Shaping a nanobody against a DUF6884 protein

The target is a DUF6884 domain-containing protein from Flavobacteriales, possibly one domain of a larger chain: MLAYCTYCSAKKTHSEELLPAIDLYKSERITAVFNLAKTECRRFLILSGKLGVIEPYQKIDYYDHLLKPSEVDGHAELVASQLKEKKISQLVFFMNSITHDKNIKPYADCIIKAAAKSQISIEFRDAPFSD

The starting binder is a 122-residue nanobody (VHH): QVQLVESGGGLVQAGGSLRLSCAASGSIFNILRMGWYRQAPGKQRELVAVIANRGLTAYADSVEGRSTISSDNAKNTVYLQLSSLKPEDTAVYYCNAIERPRGGWDLTNKYWGQGTQVTVSS

Co-folded model of the target and the binder:
Amino acid sequence: MLAYCTYCSAKKTHSEELLPAIDLYKSERITAVFNLAKTECRRFLILSGKLGVIEPYQKIDYYDHLLKPSEVDGHAELVASQLKEKKISQLVFFMNSITHDKNIKPYADCIIKAAAKSQISIEFRDAPFSD
Amino acid sequence: QVQLVESGGGLVQAGGSLRLSCAASGSIFNILRMGWYRQAPGKQRELVAVIANRGLTAYADSVEGRSTISSDNAKNTVYLQLSSLKPEDTAVYYCNAIERPRGGWDLTNKYWGQGTQVTVSS
Repeated sequence: MLAYCTYCSAKKTHSEELLPAIDLYKSERITAVFNLAKTECRRFLILSGKLGVIEPYQKIDYYDHLLKPSEVDGHAELVASQLKEKKISQLVFFMNSITHDKNIKPYADCIIKAAAKSQISIEFRDAPFSD
Repeated sequence: QVQLVESGGGLVQAGGSLRLSCAASGSIFNILRMGWYRQAPGKQRELVAVIANRGLTAYADSVEGRSTISSDNAKNTVYLQLSSLKPEDTAVYYCNAIERPRGGWDLTNKYWGQGTQVTVSS
């Protein structure tokens, strides 16, 4: 199964209740990739710095965690396991330029490592919007 | 179809270095990723290093800091430089490629080389 995927956002909606992931993250990039996935009839996943890959309607708590380089290996193991459970065989990962935002690099490193460990096909594309 | 040819394996002393090469040939349309995996006796095949489009790379923990994967896109060839070799690096090293064939928007093909033996003596 092919999924479109992009990383989470720092800007989030504060709520005392669980929110669907797509409503928690305040990002035009995430919304645009989600809409593109719907238009092309693809699964959509969000790479969270805390939770691994999550579904857009999965209800999650507010959190404040930026994936650090030192956490990439452990997070990639989690993500590899999740992708296997979700029966994902191909990913298209949408991202902005690491040159303009170095905080993206741990997420890119995580997803390529997880895909390689699981022998999942991965392709990288430019995201339609910046955060 | 894509054929992968590995070279550069052999016997080396602990602390030494090797450079592995993998050349892809045949009917190549769009290689999305190439990489190296290894399998030691009695163990499962494990990731060593991969390189994808945009120059993105990933390394297994066991070789990070002492390995470098690089590519020559004009030759459809990837290289793995291993240094500070340890007896634990003894394994058969396999090249892997992921390719999207012409007309195969959602389809990808996976290719494996025959493997090249790396033996690190103590």

The site of interest lies toward the target's C-terminus, where a helix carrying A108, D109, I112, K113, A115 and A116 leads through a loop at Q119 and I120 into a strand from S121 to R125. Residues are numbered sequentially along each chain, not by an antibody scheme. Every structure and outcome here is a computer prediction, and none is measured. The starting nanobody has no reliably placed pose, and it stands as the best design so far until another ranks better.

Design 1. What does a histidine do in CDR2? The replacement V50H trades a small hydrophobic side chain for a polar ring, and V50 has no dependable contacts to begin with. Result: the design ranks worse than the start. Its placement is still uncertain, so the structure offers no explanation.

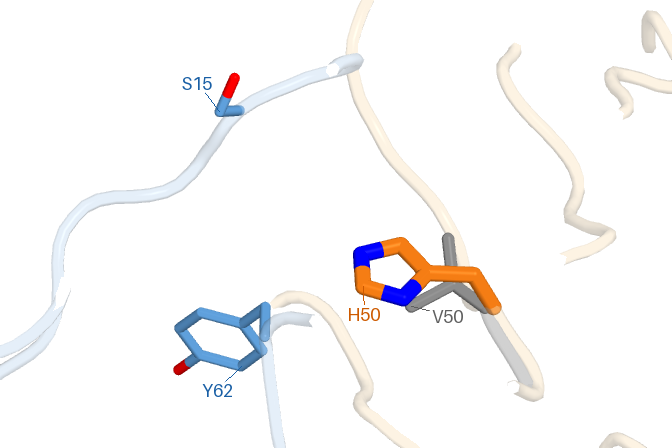
V50H near target S15 and Y62, with the old binder laid onto the new pose; in close-ups the old side chain is gray, the new one orange and the target's residues blue. Throughout, dashed lines are the polar contacts of just the one model drawn; some don't hold up in repeat predictions, and the text doesn't count them.

Design 2. How does CDR3 respond to one less positive charge? R100S swaps a long arginine, whose partners are unknown, for a short serine. Result: the calculation disfavors it. With neither version firmly docked, the drop cannot be traced to a lost contact.

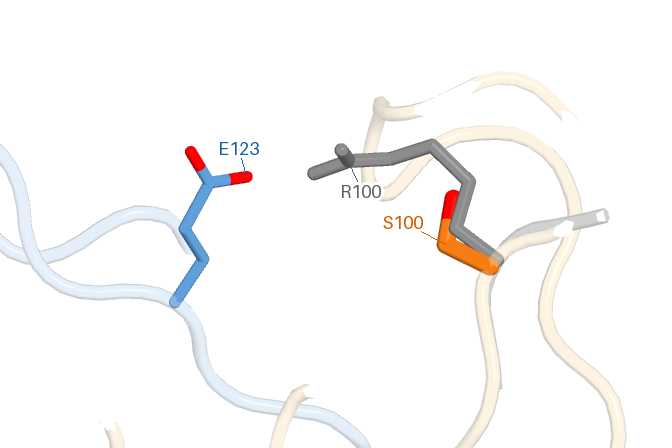
R100S, shown with target E123.

Design 3. Does an aromatic ring suit CDR1? L32F enlarges a leucine that has no established target contact, while keeping the position hydrophobic. Result: this design scores below the start. The model again finds no convincing pose, and the cause stays open.

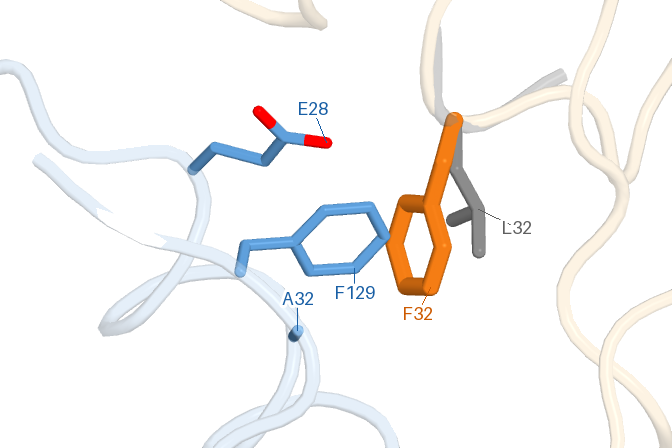
L32F with target E28, A32 and F129, the old binder laid onto the new pose.

Design 4. What about an acid in CDR2? A58E puts a longer, negatively charged side chain in place of an alanine with no known partner. Result: by the model, the nanobody is less likely to bind. The docking remains too uncertain to blame either size or charge.

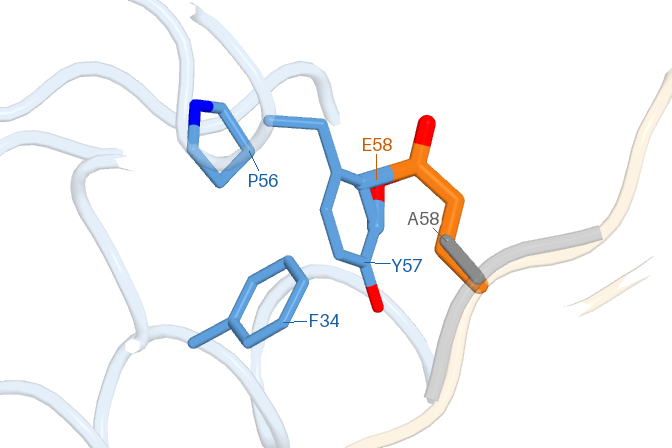
A58E with target F34, P56 and Y57, the old binder laid onto the new pose.

Design 5. How do two conservative replacements fare together? R33K keeps a positive charge in CDR1, and I98L moves a side-chain branch in CDR3. Neither original residue can be placed against the target. Result: the pair ranks worse, and the start remains the best design so far. No trustworthy pose emerges, and the two effects cannot be separated.

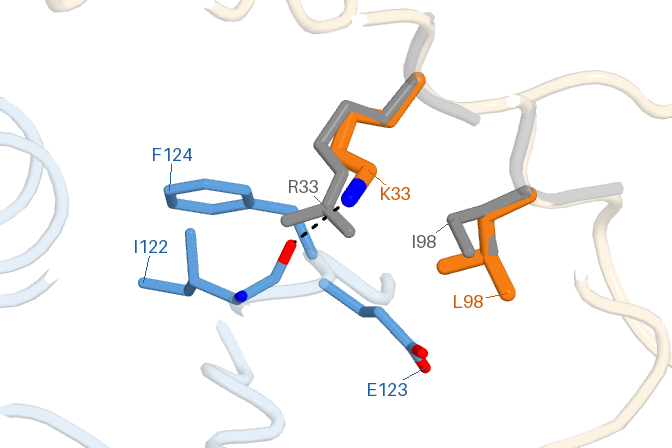
R33K and I98L with target I122, E123 and F124, the old binder laid onto the new pose.

Design 6. What happens when CDR3 trades a tryptophan for an acid? W105E replaces a large aromatic side chain, with no defined contacts, by glutamate. Result: the design scores far above the start, and W105E is carried forward. The model now settles on a pose, yet E105 only grazes target R125. Their opposite charges may help, or the loop may sit differently without the tryptophan, but so faint a contact does not explain so large a gain.

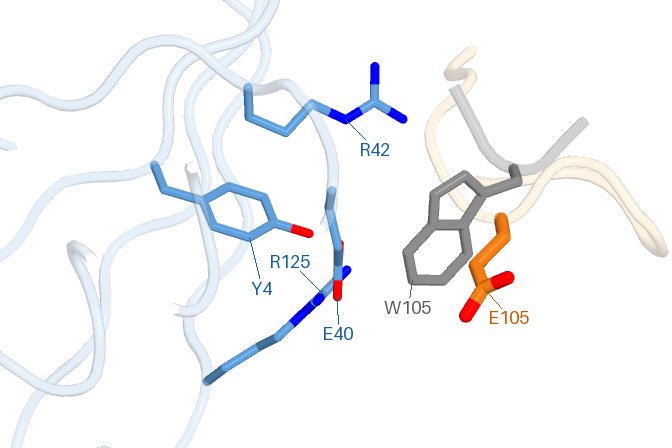
W105E among target Y4, E40, R42 and R125.

Design 7. What comes of replacing two leucines at once? L32T makes a CDR1 position smaller and polar, while L56F adds a ring in CDR2. Beforehand, L32 rests against target E123 and L56 against target F124. Result: the calculation strongly favors the pair, and both are kept. T32 still touches E123 and adds a hydrogen bond to target S121, while F56 reaches a hydrophobic patch of target M95, I98, A108 and F124. The whole pose shifts too. Binder R33 gains a hydrogen bond to the backbone of target A115, binder Y37 gains one to target Q119, and binder E64 leaves the like charge of target D73. Any of these could contribute, so this design alone credits neither replacement.

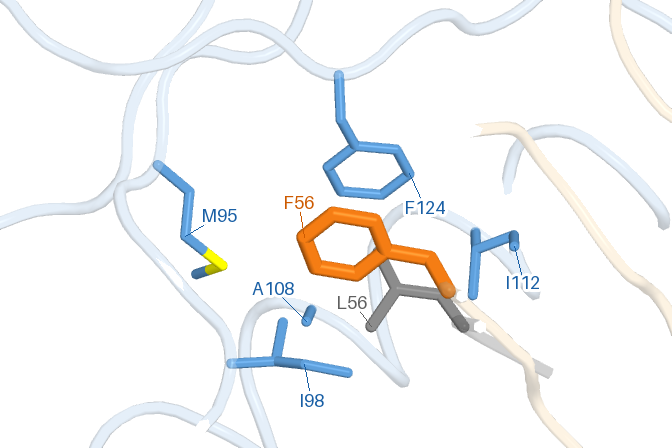
L56F with target M95, I98, A108, I112 and F124.

Design 8. Is position 33 better charged or hydrophobic? R33L replaces an arginine that hydrogen-bonds to the backbone of target A115 and I120 and leans on A116. Result: leucine is expected to enhance affinity, and it joins the best design so far. The hydrogen bonds go, but L33 nestles among target I112, A115, A116 and I122. Binder A58 also picks up target D109, and binder I98 meets target I120. Covering this nonpolar patch between helix and strand probably outweighs the lost bonds, and it avoids tucking a charge into the interface.

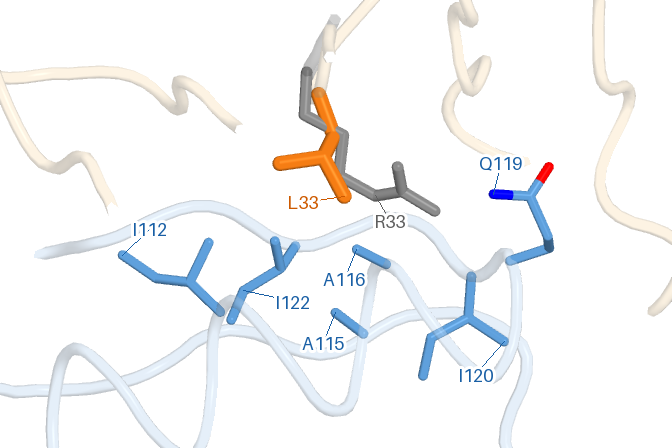
R33L with target I112, A115, A116, Q119, I120 and I122.

Design 9. What does one more carbon do against the helix? V50L lengthens a valine that sits on target I112 and A116. Result: predicted affinity is essentially unchanged, so V50 stays. L50 holds both contacts and adds target K113. However, binder Y37 loses its hydrogen bonds to target Q119 and the A116 backbone, and binder L47 comes off A116. The local gain and the neighboring losses may simply cancel.

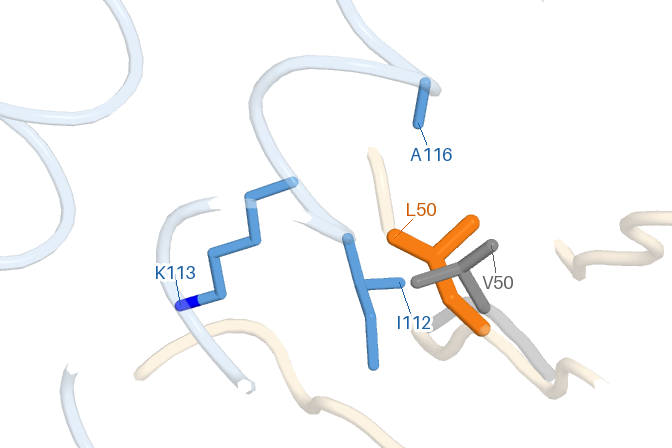
V50L against target I112, K113 and A116.

Design 10. How does CDR2 take an acid and a branched hydrophobe side by side? The replacements are F56E and T57I. F56 lies against target A108 and F124, while T57 just brushes target D109 and I112. Result: the pair is expected to reduce affinity and is set aside. E56 keeps F124 but loses A108, I57 remains peripheral, and binder N53 no longer packs against F124. A charge on a hydrophobic patch is a plausible cause, though the glutamate is not tested alone.

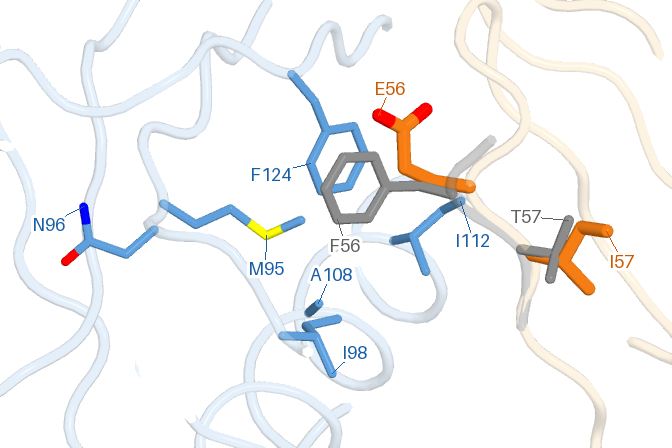
F56E and T57I with target M95, N96, I98, A108, I112 and F124.

Design 11. Does it matter whether position 56 is aromatic? F56L restores the original leucine in place of the ring touching target A108 and F124. Result: the two rank about level, and F56 is retained. L56 contacts only F124, with small contact changes elsewhere, so either hydrophobic side chain seems adequate. This hints that L32T supplies much of the gain in design 7, although R33L has since changed the background.

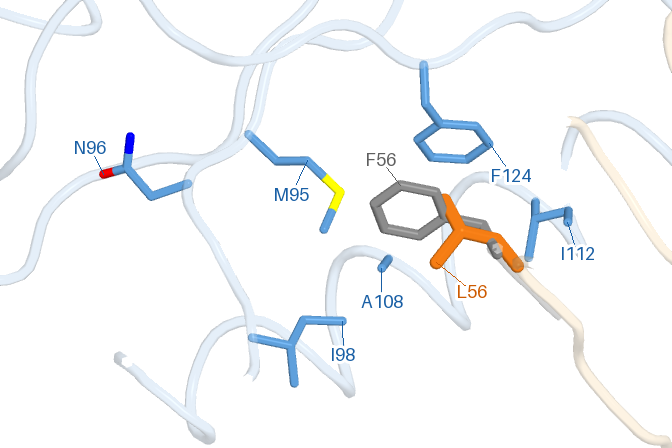
F56L with target M95, N96, I98, A108, I112 and F124.

Design 12. What does a negative charge do one position along? T57E replaces the threonine that lightly touches target D109 and I112. Result: the calculation shows no real preference, and T57 stays. E57 skims the same two residues. The position is probably too loosely engaged for its charge to matter, even near the acidic D109.

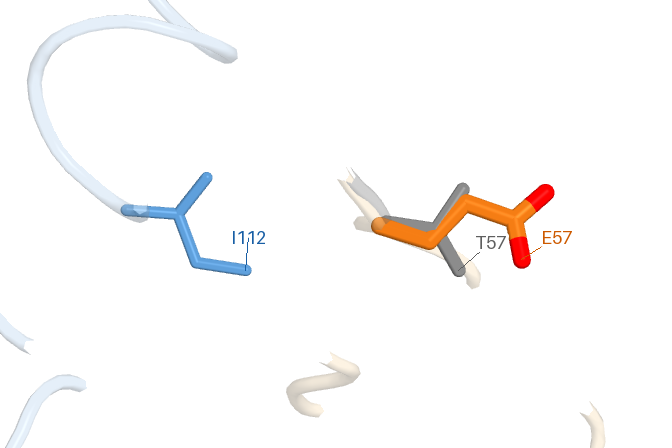
T57E beside target I112.

Design 13. How does a larger hydrophobe sit at position 58? A58I replaces the alanine that lies against target D109 and K113. Result: the design ranks far worse, and alanine remains. I58 adds target I112 to those contacts, but binder V50 loses I112 and binder F56 loses target A108. The branched side chain may act as a wedge, holding CDR2 away from the helix and costing its neighbors more than it gains.

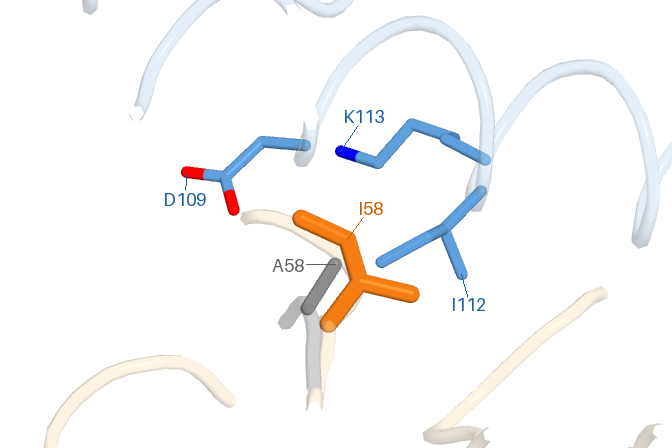
A58I against target D109, I112 and K113.

Design 14. What if one position gains a hydroxyl while another loses an amide? L33Y replaces the leucine packed among target I112, A115, A116 and I122, and N96M replaces a CDR3 asparagine hydrogen-bonded to target Q119. Result: the pair scores far below the best design so far, and neither is kept. Y33 hydrogen-bonds to the backbone of target A115 and I120, much as arginine does, and loses I112. M96 makes no lasting contact. Binder Y37 also loses its bond to Q119, and binder V50 and I98 slip off target A116 and I120, respectively. Crowding by tyrosine and the loss of both bonds to Q119 are plausible causes, but the blame cannot be divided.

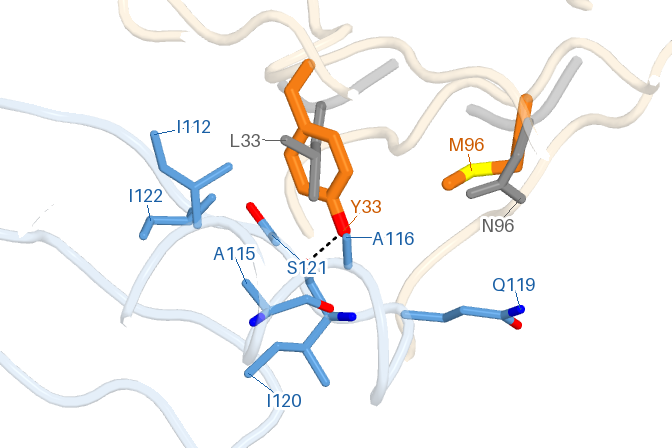
L33Y and N96M with target I112, A115, A116, Q119, I120, S121 and I122.

Design 15. How much does a salt bridge in CDR2 count? R54Q puts neutral glutamine in place of an arginine paired with target D126. Result: the modelled chance of binding hardly moves, and R54 stays. Q54 instead packs against target F124 and hydrogen-bonds to its backbone, which may make up for the lost charge pair.

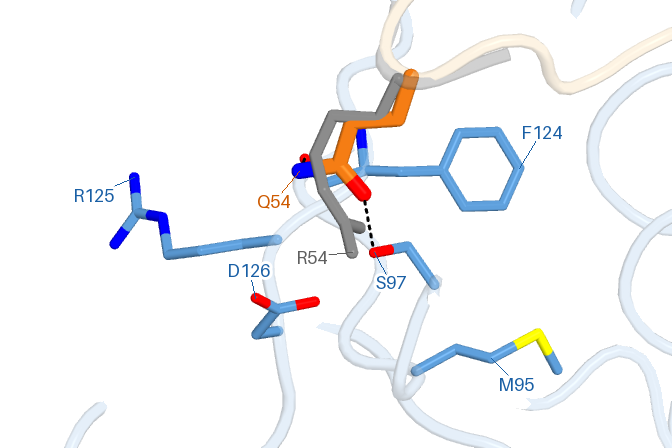
R54Q with target M95, S97, F124, R125 and D126.

The best design overall is design 8, carrying L32T, R33L, L56F and W105E. It ranks far better than the start, and the model is confident of its interface: QVQLVESGGGLVQAGGSLRLSCAASGSIFNITLMGWYRQAPGKQRELVAVIANRGFTAYADSVEGRSTISSDNAKNTVYLQLSSLKPEDTAVYYCNAIERPRGGEDLTNKYWGQGTQVTVSS

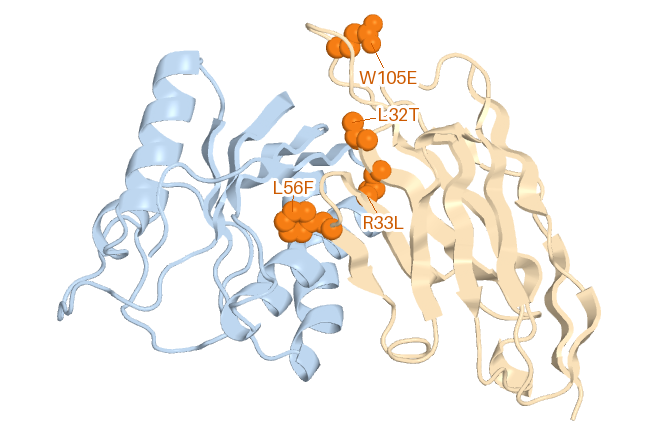
The final complex, with the target pale blue, the binder pale orange and the side chains that differ from the start as orange spheres.

What does this target want from a binder? The predictions favor a close hydrophobic fit to its helix and neighboring strand. Binder position 33 does best with leucine covering target I112, A115, A116 and I122. Position 50 accepts valine or leucine against the helix, position 56 accepts phenylalanine or leucine against target F124, and position 58 favors a small alanine.

Around that core, the favored design uses polar side chains: binder T32 bonds to target S121, and binder Y37 and N96 bond to target Q119. Salt bridges join binder D61 to target K113 and binder R100 to target E123, though neither is tested in this pose. Glutamate is strongly preferred to tryptophan at binder position 105, for reasons the contacts leave unclear, while positions 54 and 57 tolerate a change of charge.

The predictions argue against bulk at binder position 58 and arginine at 33. Less certainly, since each comes with a second replacement, they warn against an acid at 56, tyrosine at 33 and giving up the hydrogen bond from N96 to target Q119.